User: The target is a transcription initiation factor IIB family protein.

Target sequence: MYSARDQVENEEWLAELDRASSRLDVSRQVVSRAGDLFLTHLPDEERSKRAVLAASLYVATLTESERRSQGDVAEAMEVSRLTIQQRWKEILDSTGLEPPSW

Starting binder: GLSPEEREELEALEQEAADVFVVPFQLVIRRARAQGRFRLARRLKRILEEGFEGFRRARASGASKLEAFRAFWRTMRIELRALQ

Predicted structure:
Amino acid sequence: MYSARDQVENEEWLAELDRASSRLDVSRQVVSRAGDLFLTHLPDEERSKRAVLAASLYVATLTESERRSQGDVAEAMEVSRLTIQQRWKEILDSTGLEPPSW
Amino acid sequence: GLSPEEREELEALEQEAADVFVVPFQLVIRRARAQGRFRLARRLKRILEEGFEGFRRARASGASKLEAFRAFWRTMRIELRALQ
Repeated sequence: MYSARDQVENEEWLAELDRASSRLDVSRQVVSRAGDLFLTHLPDEERSKRAVLAASLYVATLTESERRSQGDVAEAMEVSRLTIQQRWKEILDSTGLEPPSW
Repeated sequence: GLSPEEREELEALEQEAADVFVVPFQLVIRRARAQGRFRLARRLKRILEEGFEGFRRARASGASKLEAFRAFWRTMRIELRALQ
């Protein structure tokens, strides 16, 4: 659960999400889902927000059936693929889907 | 064979392919439940669990990650064909 204050305080990150999503050519459904996941998983440290946003965007492409590779999402978000790999399962778990056991 | 670096890259690619398959597979299960097709949903859930078990058994036996993913895919193919 997140508040309207969370949205205002993170509007620059949500704008970054819009830009990255445009580079990936994903739908508004993916963008909306990724923003929701990001605001639900806000990290304590500002420096971690880019990583959480990238992982949230990746998960959103999976759950909305507009799949993009971790490499493509990483490129669009200017993070490493490993950054996404380290975080995506925790975010997927919050969607009610079971993360792979590997 | 493969260099250590090449093997690690192939494992990462195979892992992502398996991840991509698993997520929409679960969405199909969720849809079946929402439609009241509980017997189908249970069969699909069991199939996925068998796939995960195939991976785990291979790893417990000392197989490489690549071989374990192949065990996952082999199990999924066999079980899905048996639905026919």

All structures and binding changes here are computer predictions, not laboratory measurements.

The binder's Val23, in helix 1, rests against the target's Leu62 and Leu92. Is predicted binding stronger or weaker with V23I?

Advisor: Neither; about equal, so the starting design remains the incumbent, the best so far. Ile23 keeps those contacts and reaches the target's Trp88. This hydrophobic patch seems to accept either branched side chain.

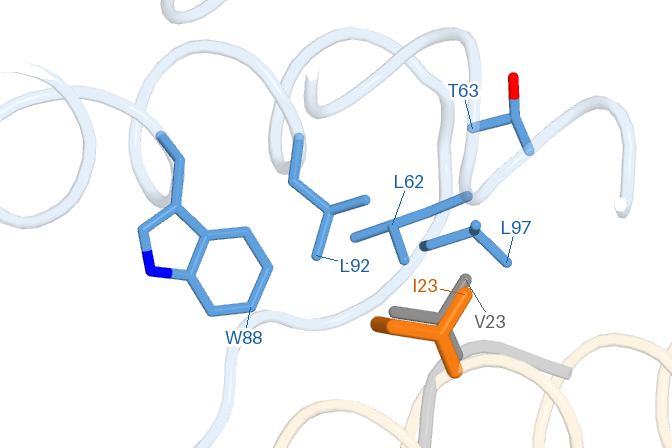
V23I near the target's Leu62, Trp88 and Leu92, with the old side chain gray, the new one orange and target residues blue. Dashes in these pictures mark polar contacts in a single prediction; only those that persist from model to model count as bonds in the text.

User: Arg30, in binder helix 1, hydrogen-bonds to the backbone of the target's Thr95 and lies against Leu97. After R30T, how well does this binder bind?

Advisor: Probably less well than before. Thr30 makes no lasting target contact, presumably being too short to reach.

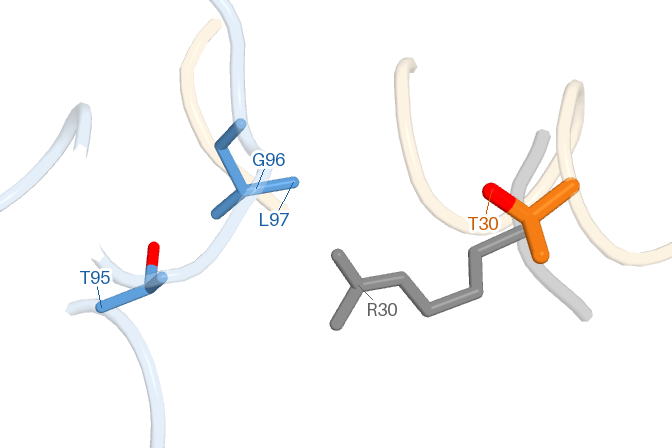
R30T with the target's Thr95, Gly96 and Leu97.

User: Phe69, in binder helix 3, touches the target's Trp102. Does F69E hurt binding?

Advisor: Yes, badly, the prediction says. No reliable bound arrangement emerges. A charged carboxylate is likely a poor substitute for a ring beside tryptophan.

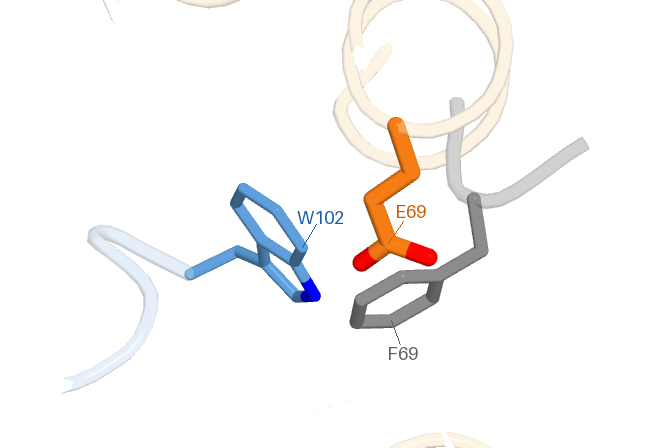
F69E beside the target's Trp102.

User: Phe52, in binder helix 2, meets the target's Pro100 and Trp102. Does F52Y make binding stronger or weaker?

Advisor: Weaker, as modelled. Tyr52 keeps both partners, and the binder's Asp19 now touches Pro100, so the contacts don't explain the drop. The added hydroxyl may fit poorly in these nonpolar surroundings.

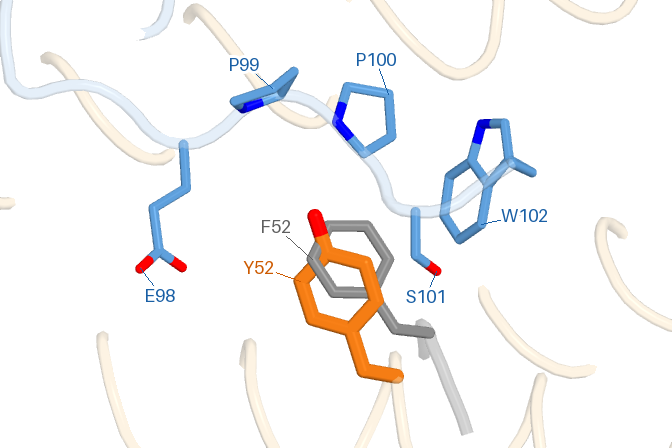
F52Y with the target's Glu98 through Trp102.

User: How well does the binder do with F52V, replacing that same ring?

Advisor: Probably less well than the incumbent. Val52 touches Trp102 but not Pro100, and the binder's Lys45 loses its salt bridge to the target's Glu98. New target contacts from the binder's Glu14 and Ala18 apparently cannot make up for the smaller side chain.

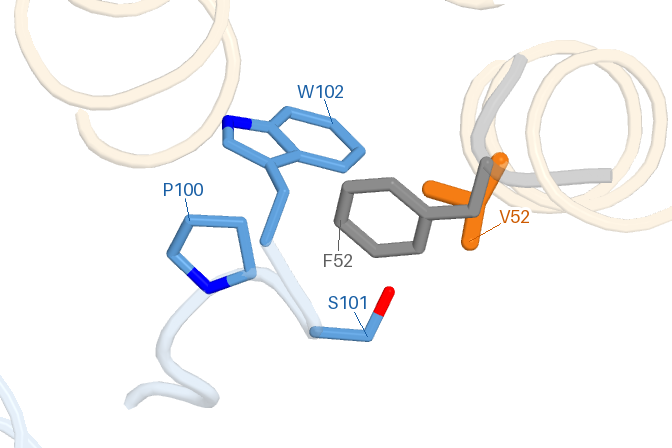
F52V with the target's Pro100, Ser101 and Trp102.

User: Leu27, in binder helix 1, sits against the target's Thr63 and Leu97. Does L27F hurt?

Advisor: Yes, predicted binding falls sharply, and the binder's placement becomes uncertain. A rigid ring may be too bulky for the space leucine fills.

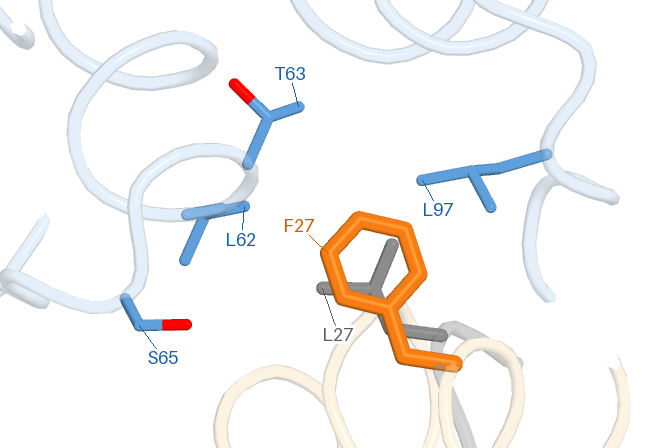
L27F near the target's Leu62, Thr63 and Leu97.

User: F52W changes the binder's ring beside the target's Pro100 and Trp102. Stronger or weaker?

Advisor: Much weaker in the prediction, with no dependable docking. Since tyrosine, valine and tryptophan all fall short, the site seems matched to phenylalanine's size and nonpolar character.

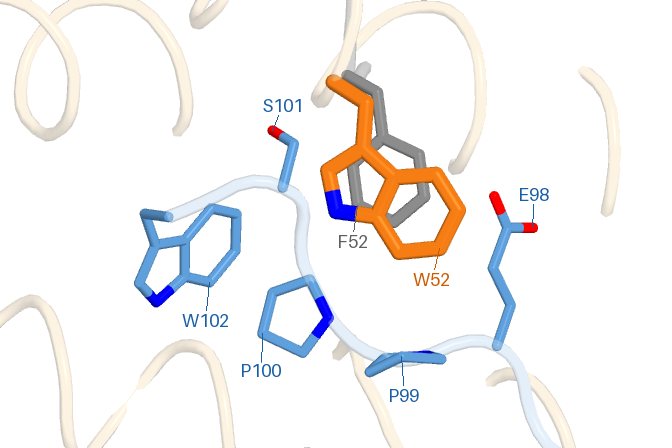
F52W with the target's Glu98 through Trp102.

User: Phe72, in binder helix 3, also contacts the target's Trp102. How does binding look after F72E?

Advisor: Probably far worse, and the complex cannot be modelled with confidence. Putting charge here likely spoils the hydrophobic surroundings of Trp102, and perhaps the binder's own core.

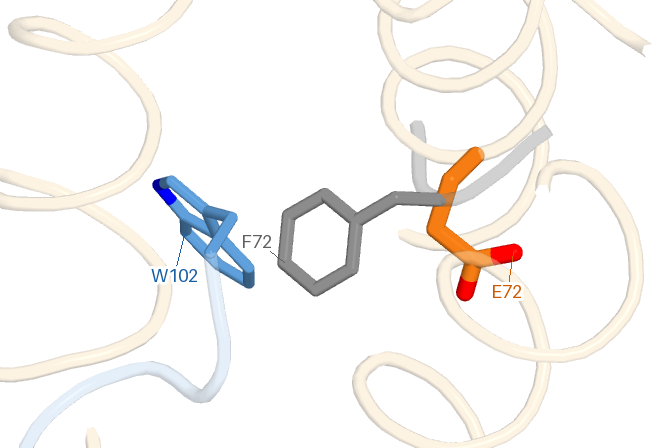
F72E beside the target's Trp102.

User: Val20, in binder helix 1, leans on the target's Arg67. Does V20A hurt binding?

Advisor: No, it is predicted to help, and this variant becomes the incumbent. Ala20 still touches Arg67, while the salt bridge from the binder's Lys45 to the target's Glu98 disappears. The contacts don't explain the gain; alanine may ease crowding or steady the helix.

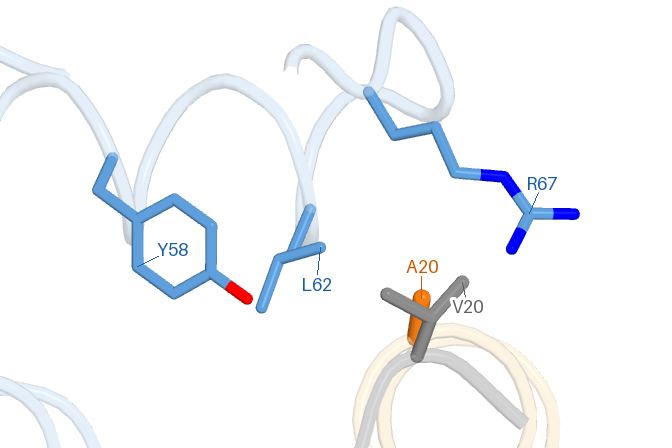
V20A with the target's Tyr58, Leu62 and Arg67.

User: Ala12, in binder helix 1, has no regular contact with the target. Is binding stronger or weaker with A12Q?

Advisor: Much stronger, as computed, so A12Q joins V20A in the incumbent. Gln12 reaches the target's Arg81, though the binder's Glu16 leaves the target's Ser69. The longer, polar side chain plausibly extends the interface to an arginine that alanine cannot reach.

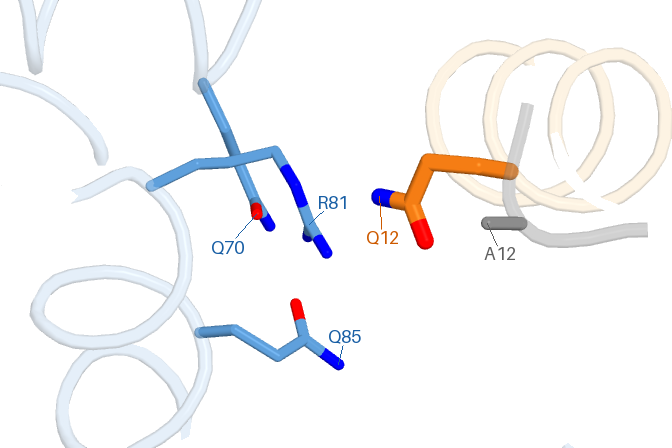
A12Q with the target's Gln70, Arg81 and Gln85.

User: The next variant combines R7E, D19E and A20V in helix 1 with F69W in helix 3. The binder's Arg7 has no steady target partner, Asp19 touches Trp88 and hydrogen-bonds to Trp102, Ala20 meets Arg67, and Phe69 meets Trp102. How well does it bind?

Advisor: Probably far less well, with no trustworthy bound structure. A20V undoes an earlier gain, and D19E and F69W both enlarge neighbours of the target's Trp102, but no single edit can be blamed.

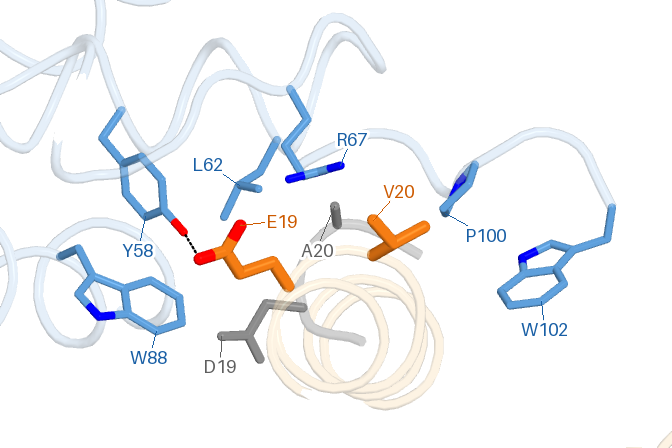
D19E and A20V near the target's Arg67, Trp88 and Trp102.

User: In this incumbent, the binder's Phe52 still contacts the target's Pro100 and Trp102. Does F52V hurt here?

Advisor: Yes, it lowers predicted binding. This time Val52 touches both residues, which suggests that reaching them is not enough without the ring's broad surface.

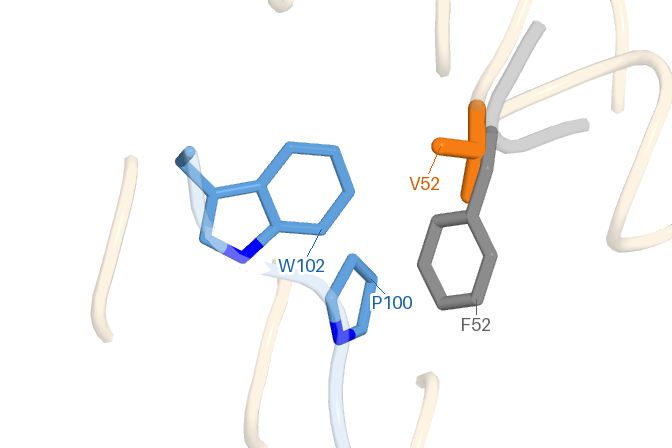
F52V with the target's Pro100 and Trp102.

User: Now take Q15M and P24K in helix 1, with W73F and A82K in helix 3. The binder's Gln15 lies against the target's Trp102, Pro24 grazes Leu62 and Ser65, and Trp73 and Ala82 make no lasting target contact. Stronger or weaker?

Advisor: Stronger, by prediction, and all four edits enter the incumbent. Met15 only brushes the target's Gln85 and Trp102, Lys24 skims Ser65, and Phe73 and Lys82 remain out of contact. The binder's Gln12 gains a hydrogen bond to Arg81, and its Asp19 now touches Pro100. Removing a proline may regularize helix 1, but no edit can be credited alone.

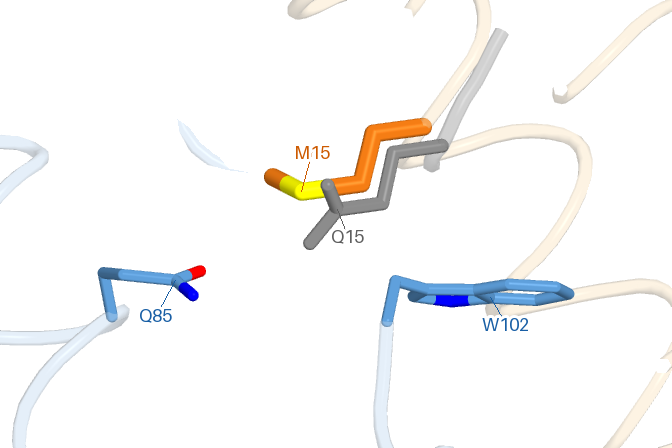
Q15M with the target's Gln85 and Trp102.

User: After F72Y, at the binder's helix 3 ring touching the target's Trp102, how good is binding?

Advisor: Probably much poorer. Tyr72 still meets Trp102, but the binder's Glu16 loses its hydrogen bond to the target's Gln70 backbone, and its Val23 parts from Thr63. Together with F72E, this suggests the position tolerates polar groups poorly.

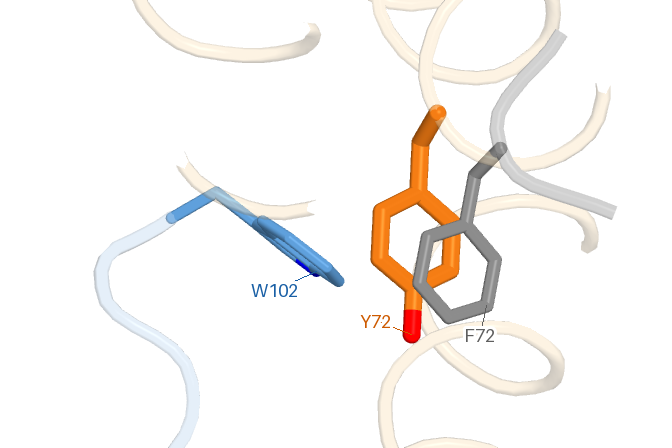
F72Y beside the target's Trp102.

User: Phe55, in binder helix 2, also borders the target's Trp102. Does F55L hurt?

Advisor: Yes, modelled binding weakens. Leu55 keeps the contact, and the binder's Glu16 gains a salt bridge to Arg67, but its Val23 loses Thr63. Leucine probably covers the tryptophan less well than a flat ring does.

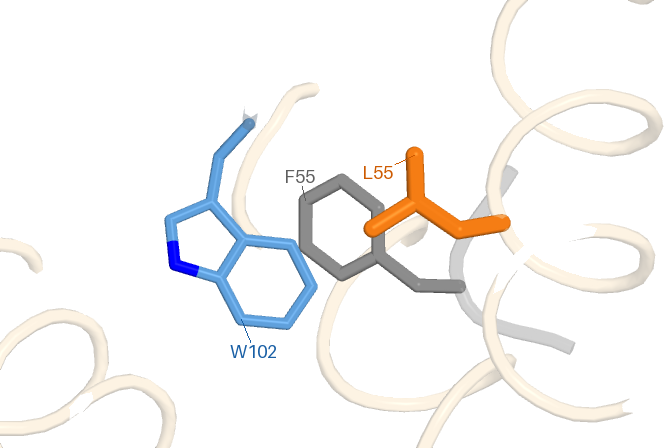
F55L beside the target's Trp102.

User: Glu16, in binder helix 1, has a backbone hydrogen bond with the target's Arg67, and both touches Gln70 and hydrogen-bonds to its backbone. Is binding stronger or weaker with E16I?

Advisor: Weaker, the prediction says. Ile16 rests against Arg67 and Ser69 without those bonds, while the binder's Asp19 trades its Pro100 contact for a hydrogen bond to the target's Tyr58. This polar edge seems to need a side chain that can accept hydrogen bonds.

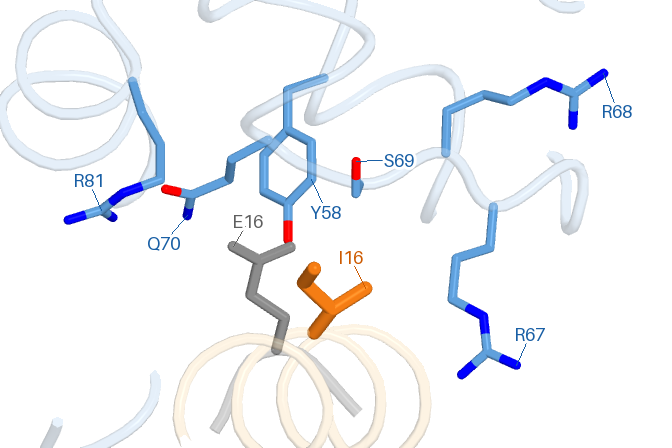
E16I with the target's Arg67, Ser69 and Gln70.

User: Which design is best overall?

Advisor: The incumbent carrying A12Q, Q15M, V20A, P24K, W73F and A82K. Its interface is confidently modelled, and it is predicted to bind far better than the start.

Final sequence: GLSPEEREELEQLEMEAADAFVVKFQLVIRRARAQGRFRLARRLKRILEEGFEGFRRARASGASKLEAFRAFFRTMRIELRKLQ

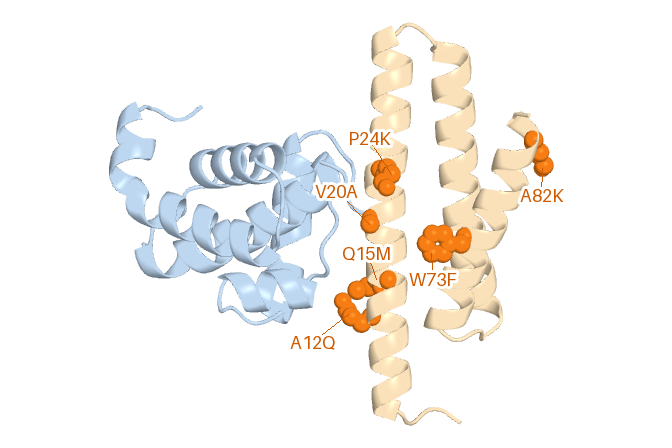
The final complex, with the target pale blue, the binder pale orange and side chains that differ from the start as orange spheres.

User: What does this target want from a binder?

Advisor: The predictions favor a close-fitting, largely aromatic pocket for the target's Trp102. The binder's Phe52, Phe55, Phe69 and Phe72 line it along with Ala18 and Val22, and Asp19 supplies a hydrogen bond.

Along helix 1, they favor valine or isoleucine at 23 and leucine at 27 against the target's hydrophobic patch of Leu62, Leu92 and Leu97, and alanine over valine at 20, beside Arg67. Long polar side chains suit the edges: the binder's Gln12 reaches the target's Arg81, while Glu16, Gln26 and Arg30 hydrogen-bond to the target's backbone at Gln70, Glu98 and Thr95, respectively. Gln26 is never varied, so its importance is inferred only from the modelled structure.

They disfavor charge at binder positions 69 and 72, hydroxyls at 52 and 72, larger rings at 52, an aromatic at 27, smaller side chains at 30, 52 and 55, and a hydrophobic replacement at 16.